The binder covered a mostly helical, acid-rich surface near the C-terminus of the target, a nucleotidyltransferase family protein from Negativibacillus. All structures and binding outcomes here were predicted by computation, and none came from an assay.

Target sequence: MNKQPFLSAIVMACGKGRRFGGNKLTALLDGKELIRYTLDALPAHRFGEILVVTCHPEVMELVSQYPAPFRCIRTDDEQGEQDSTIRCGVRELSLQSEGCLFVAADQPLKLTSSLEQQVDTFVECWQRGEECFVALSFAGKKGNPVFFPKSSYPQLAALLPGQTGSTVLKAHPEQLVLSPAQHPWEMADVDRPEDLLELERIVQENICRNIL

Starting nanobody (VHH): EVQLVESGGGVVQPGGSLRLSCAASGFTFSDYVMYWYRQAAGIERELIAAISPRGSAIYVDSVKGRFTISRDNSENTMYLQMNSLRAEDTGLYYCARLDRLDDFPPRFKNRKLSWGQGTLVTVSS

Numbering runs sequentially along each chain, not by an antibody scheme. The site centered on target Glu194, Asp195, Leu197 and Glu198. All mutations were in the binder, and each trial was built on and compared with the working design, the best up to that point.

## Trial 1

Ser56Phe in CDR2 was paired with Arg111Trp in CDR3. Ser56 had grazed target Leu197 and Glu200, while Arg111 had formed salt bridges with target Glu194 and Asp195. The pair was expected to reduce affinity sharply. No reliable pose emerged, but losing a positive charge beside two acids was a plausible cause.

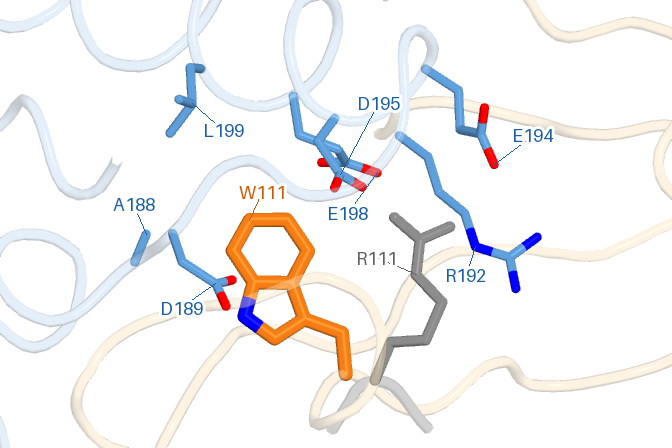
Arg111Trp overlaid on the earlier pose, with the old side chain gray, the new one orange and target residues, including Glu194 and Asp195, blue. Each close-up shows one of several predicted models, with close polar atoms joined by dashes; only those that persist from model to model count as bonds in the text.

## Trial 2

Ile58Lys replaced a CDR2 residue lying against target Pro193, Glu194 and Leu197, and Arg107His a CDR3 residue brushing target Met187 and Asp189. A weaker binder was expected. Lys58 paired with target Glu200, but the pose shifted and binder Tyr35 lost its hydrogen bond to target Glu198, perhaps outweighing the gain.

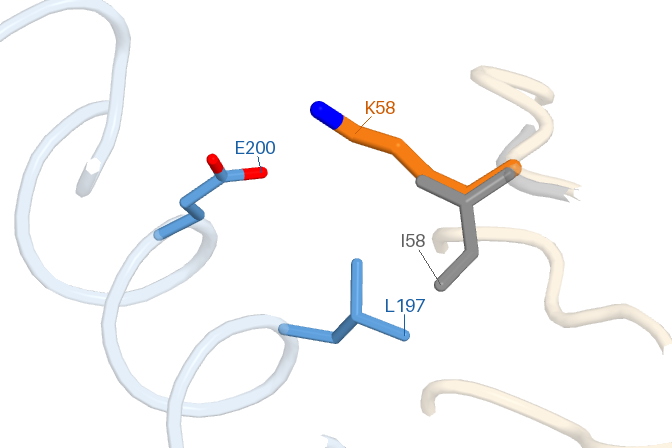
Ile58Lys near target Leu197 and Glu200, with the old binder overlaid on the new pose.

## Trial 3

Tyr35His in CDR1 came with Ser52Phe in CDR2. Tyr35 had touched target Glu194 and hydrogen-bonded to Glu198, and Ser52 had rested on target Leu197. The variant was expected to be a much weaker binder and could not be placed confidently. Histidine may have been too short, or phenylalanine too bulky.

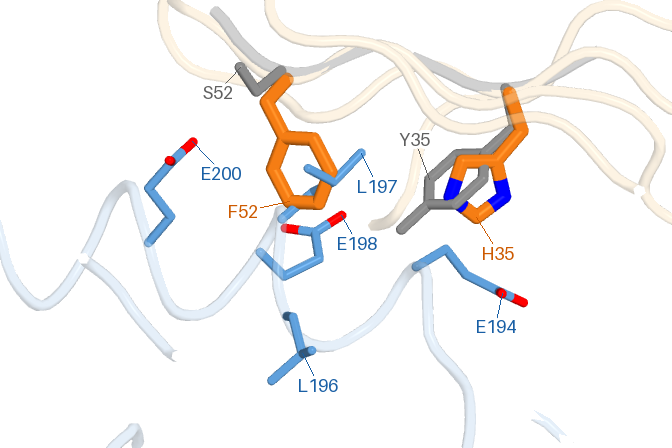
Ser52Phe and Tyr35His on the earlier pose, near target Glu194, Leu197 and Glu198.

## Trial 4

Ser52Val altered the same contact with target Leu197, while Arg100Asp reversed a CDR3 charge close to target Arg201. Affinity was expected to fall steeply. With no dependable pose, the cause stayed unclear, though branched valine may have fitted poorly in serine's place.

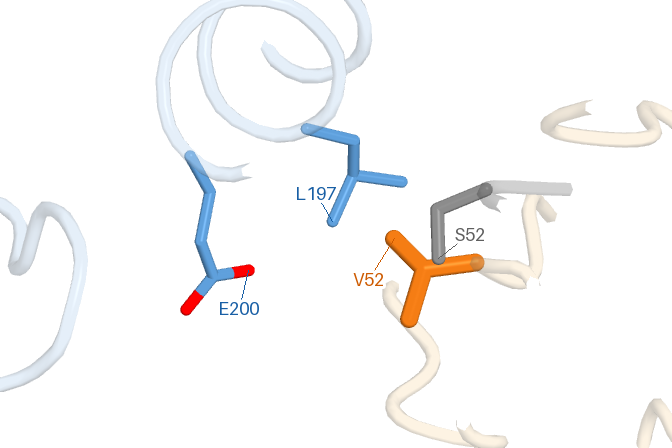
Ser52Val beside target Leu197 and Glu200.

## Trial 5

Ala50Trp enlarged a CDR2 residue that had just reached target Glu194 and Leu197. This mutation alone was expected to reduce affinity greatly. The complex could not be modelled reliably, possibly because the indole ring had no room against the helix.

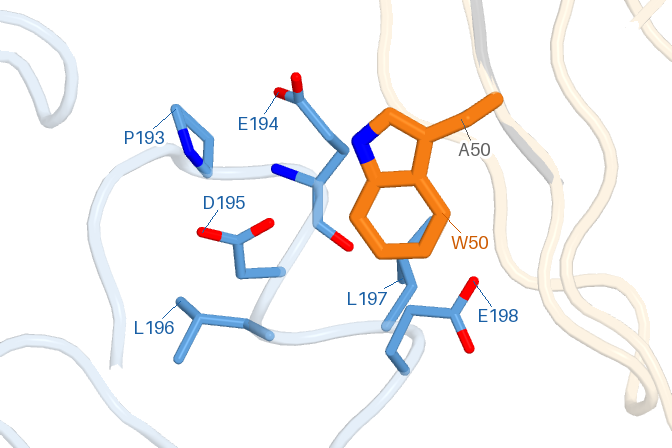
Ala50Trp on the earlier pose, facing target Pro193 through Glu198.

## Trial 6

Ser56Val, at the interface edge, accompanied Phe108Tyr in CDR3. Phe108 had lain against target Asp195, Glu198 and Leu199, with a backbone hydrogen bond to Asp189. A far weaker binder was expected, and its placement was uncertain. Burying a hydroxyl may have been costly, but valine could also have been responsible.

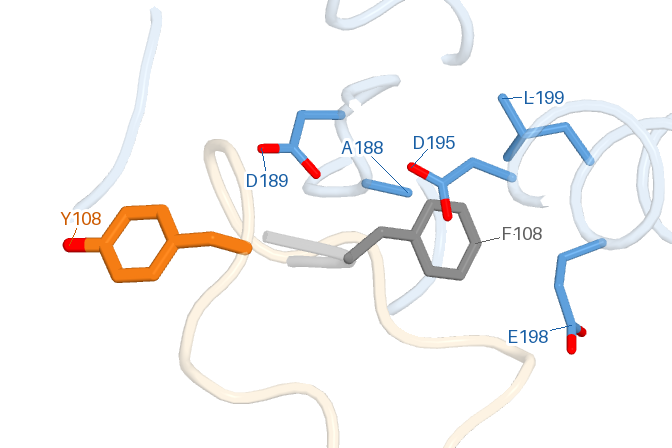
Phe108Tyr on the earlier pose, among target Asp189, Asp195, Glu198 and Leu199.

## Trial 7

Tyr35Lys replaced the hydrogen-bond partner of target Glu198, and Pro105Glu a CDR3 proline skimming target Lys141. Together they were expected to reduce affinity severely. Although both new charges looked complementary, no trustworthy pose formed; the aromatic ring or proline's rigidity may have mattered more.

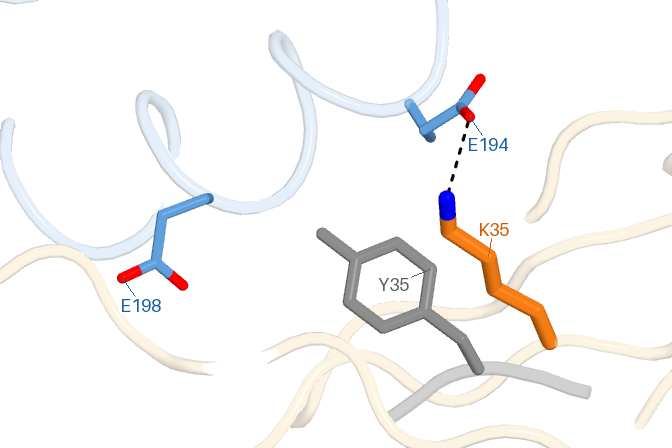
Tyr35Lys beside target Glu194 and Glu198.

## Trial 8

Arg54Phe changed a CDR2 residue hydrogen-bonded to target Gln204, and Asp102Ser a CDR3 residue without a stable contact. Expected affinity was essentially unchanged, and the working design was retained. Phe54 leaned on target Glu200 and Gln204, packing that perhaps offset the lost bond.

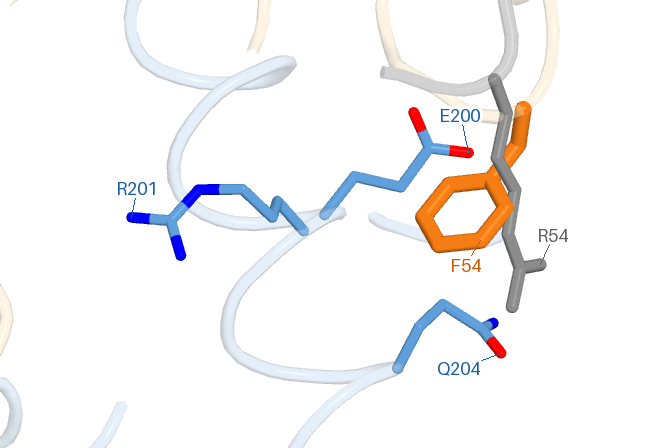
Arg54Phe near target Glu200, Arg201 and Gln204.

## Trial 9

Ser52His and Arg54Thr changed the CDR2 contacts with target Leu197 and Gln204, respectively. The result was expected to be a much weaker binder and lacked a credible pose. Every larger residue tried at position 52 had fared badly, suggesting limited space, although none was tested alone.

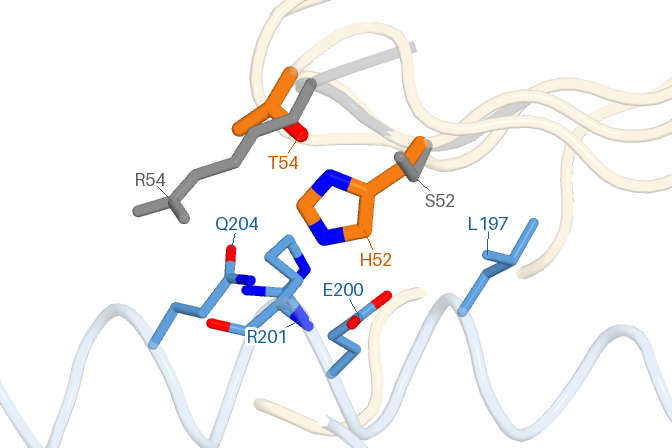
Ser52His and Arg54Thr with target Leu197, Glu200, Arg201 and Gln204.

## Trial 10

Arg100Tyr removed the positive charge near target Arg201, and Phe108Arg replaced the ring against target Asp195, Glu198 and Leu199. The pair was expected to reduce affinity. Tyr100 found no lasting contact. Arg108 formed a salt bridge with target Asp195 but approached Arg192, and binder Arg111 traded Asp195 for Glu198, suggesting crowded positive charges.

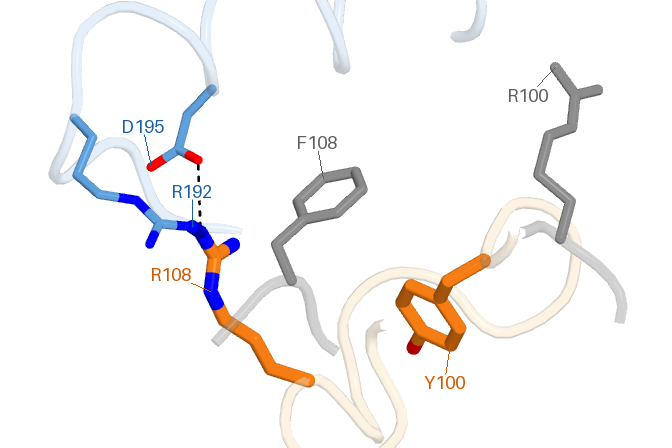
Phe108Arg and Arg100Tyr with target Arg192 and Asp195, the old binder overlaid on the new pose.

## Trial 11

Asp31Gln in CDR1 joined Arg100Gln. Both original residues had sat by target Arg201, Asp31 making a backbone hydrogen bond to it. The variant was expected to bind about equally well and was not kept. Gln31 only brushed Arg201 and Gln100 disengaged, so reduced repulsion may have balanced the lost bond.

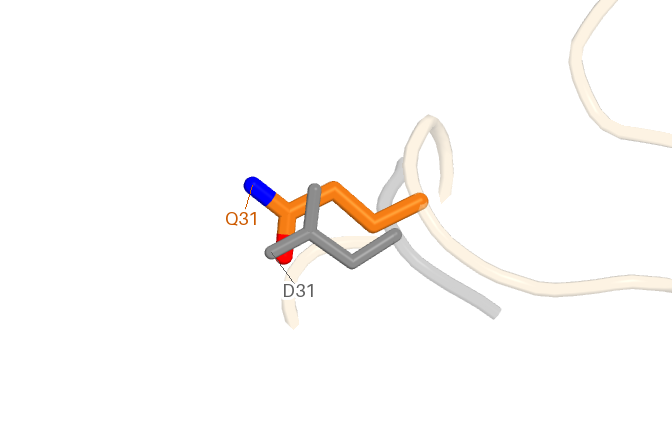
Asp31Gln, with no target residue close enough to draw.

## Trial 12

Ser56Tyr and Arg100Tyr placed rings at the light contact with target Leu197 and Glu200 and beside target Arg201. A weaker binder was expected. Tyr56 remained peripheral, while Tyr100 hydrogen-bonded to target Glu198 and lay against Arg201. These apparently favorable contacts did not explain the decline.

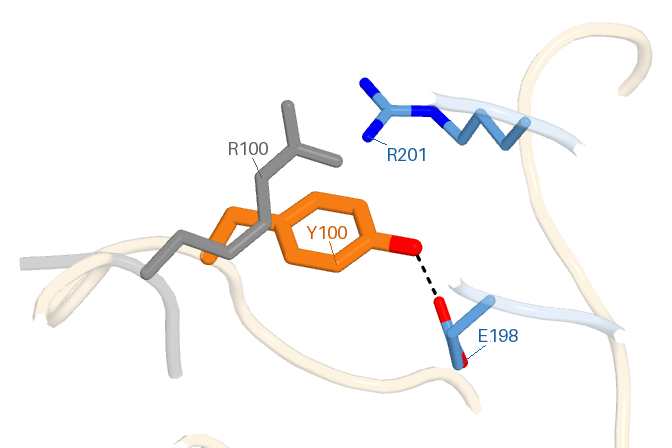
Arg100Tyr beside target Glu198 and Arg201.

## Trial 13

Pro106Glu and Phe108Leu changed CDR3, where Pro106 had rested on target Met187 and Phe108 on Asp195, Glu198 and Leu199. The pair was expected to enhance affinity and entered the working design. Both new residues made only light contacts, but binder Phe104 now settled against target Trp185, Leu199 and Ile202. The loop probably adjusted to reach this hydrophobic patch, though neither mutation could be credited alone.

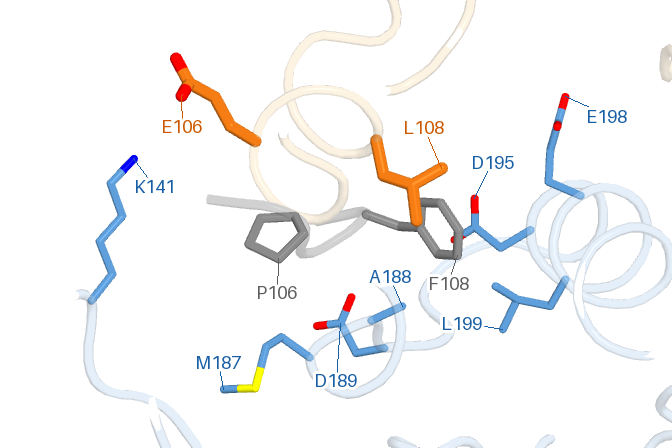
Phe108Leu and Pro106Glu near target Lys141, Met187, Asp189 and Asp195.

## Trial 14

Phe104Leu altered the residue on target Trp185, Ala188, Leu199 and Ile202, while Leu113Phe changed a CDR3 position with no persistent contact. This was expected to be a stronger binder, and both were carried forward. Leu104 kept those partners, Phe113 stayed unengaged, and binder Pro105 gained packing against target Ala188. Leucine may have fitted more snugly, or Phe113 may have supported the loop.

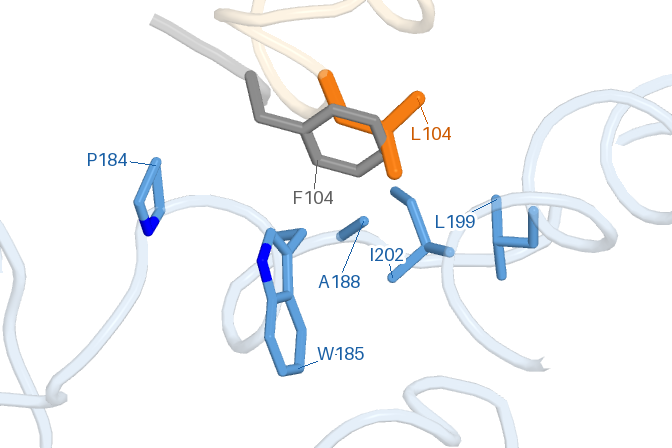
Phe104Leu among target Trp185, Ala188, Leu199 and Ile202.

## Trial 15

Ser56Pro replaced a serine by now hydrogen-bonded to target Glu200, and Leu104Asp the leucine on the hydrophobic patch. They were expected to reduce affinity greatly. Asp104 left the patch and merely grazed target Lys141, and binder positions 52 and 56 both lost their bonds to Glu200. A carboxylate probably suited the nonpolar surface poorly, and proline could not donate a hydrogen bond.

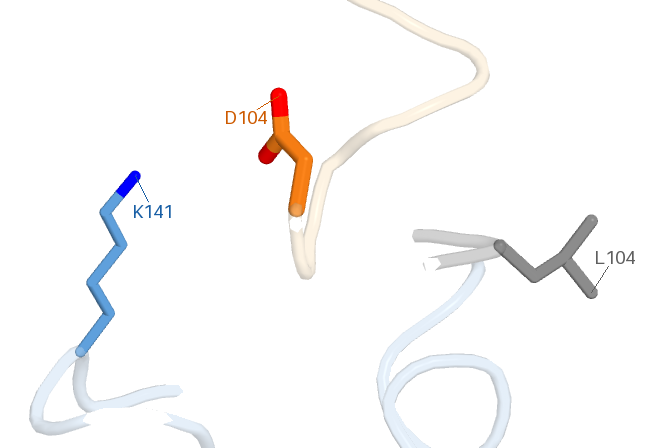
Leu104Asp near target Lys141, with the old binder overlaid on the new pose.

## Trial 16

Tyr35Lys and Arg111Trp were combined, replacing the hydrogen-bond donor to target Glu198 and the salt-bridge partner of Glu194 and Asp195. A far weaker binder was expected. Lys35 formed a salt bridge with Glu198, but Trp111 held no stable contact, and the CDR2 bonds to target Glu200 disappeared. The new charge pair apparently could not cover these losses.

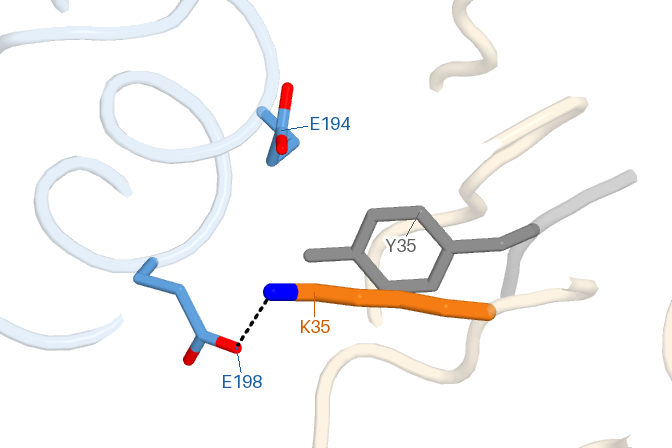
Tyr35Lys facing target Glu194 and Glu198.

## Trial 17

Ser56Asn lengthened the CDR2 side chain hydrogen-bonded to target Glu200. On its own it was expected to enhance affinity, and it joined the working design. Asn56 kept the bond and added packing against Glu200, while binder Asp103 came to rest on target Pro184. The amide probably offered more contact while remaining a well-placed donor.

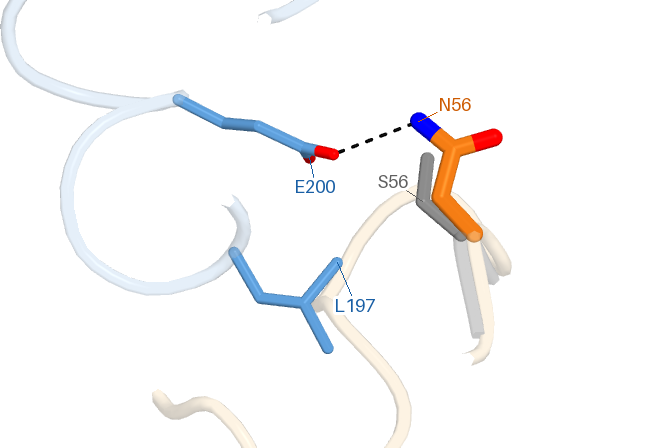
Ser56Asn beside target Leu197 and Glu200.

## Trial 18

Ile58Val shortened a side chain lying on target Leu197, and Asp99Asn neutralized a CDR3 residue with no lasting target contact. The pair was expected to reduce affinity sharply and was dropped. No reliable pose was available to distinguish lost packing from a disturbed loop.

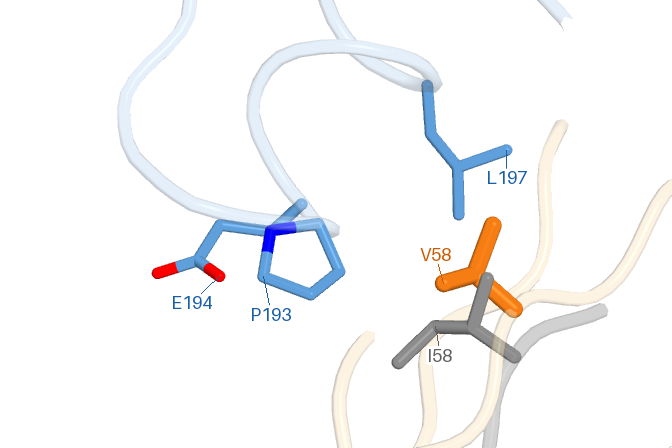
Ile58Val near target Pro193, Glu194 and Leu197.

## Final design and target preferences

The best design of the series came from trial 17 and carried Ser56Asn, Phe104Leu, Pro106Glu, Phe108Leu and Leu113Phe. Its interface was modelled with confidence, and it was expected to be a far stronger binder than the start.

Final sequence: EVQLVESGGGVVQPGGSLRLSCAASGFTFSDYVMYWYRQAAGIERELIAAISPRGNAIYVDSVKGRFTISRDNSENTMYLQMNSLRAEDTGLYYCARLDRLDDLPERLKNRKFSWGQGTLVTVSS

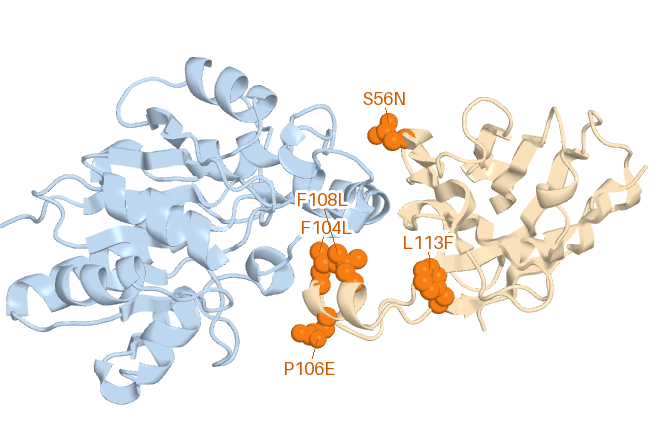
The final complex, with the target pale blue, the binder pale orange and side chains that differ from the start as orange spheres.

The predictions favored hydrogen-bond donors and positive charge along the acidic helix: binder Tyr35 for target Glu198, Ser52 and Asn56 for target Glu200, and Arg111 for target Glu194 and Asp195. At the edges of the final model, binder Arg54 paired with target Asp30, and binder Glu106 with target Lys141.

They also favored medium-sized nonpolar side chains. Binder Val33 and Ile58 covered target Leu197, and binder Leu108 lay along target Asp195 and Glu198. Binder Leu104 occupied the target patch of Trp185, Ala188, Leu199 and Ile202, with Pro105 packed alongside.

The clearest thing to avoid was tryptophan's bulk at binder position 50. With less certainty, because the mutations came in pairs, the predictions also disfavored enlarging Ser52, putting an acid at position 104, placing aromatic or nonpolar residues at 56, and replacing Tyr35, Ile58 or Arg111.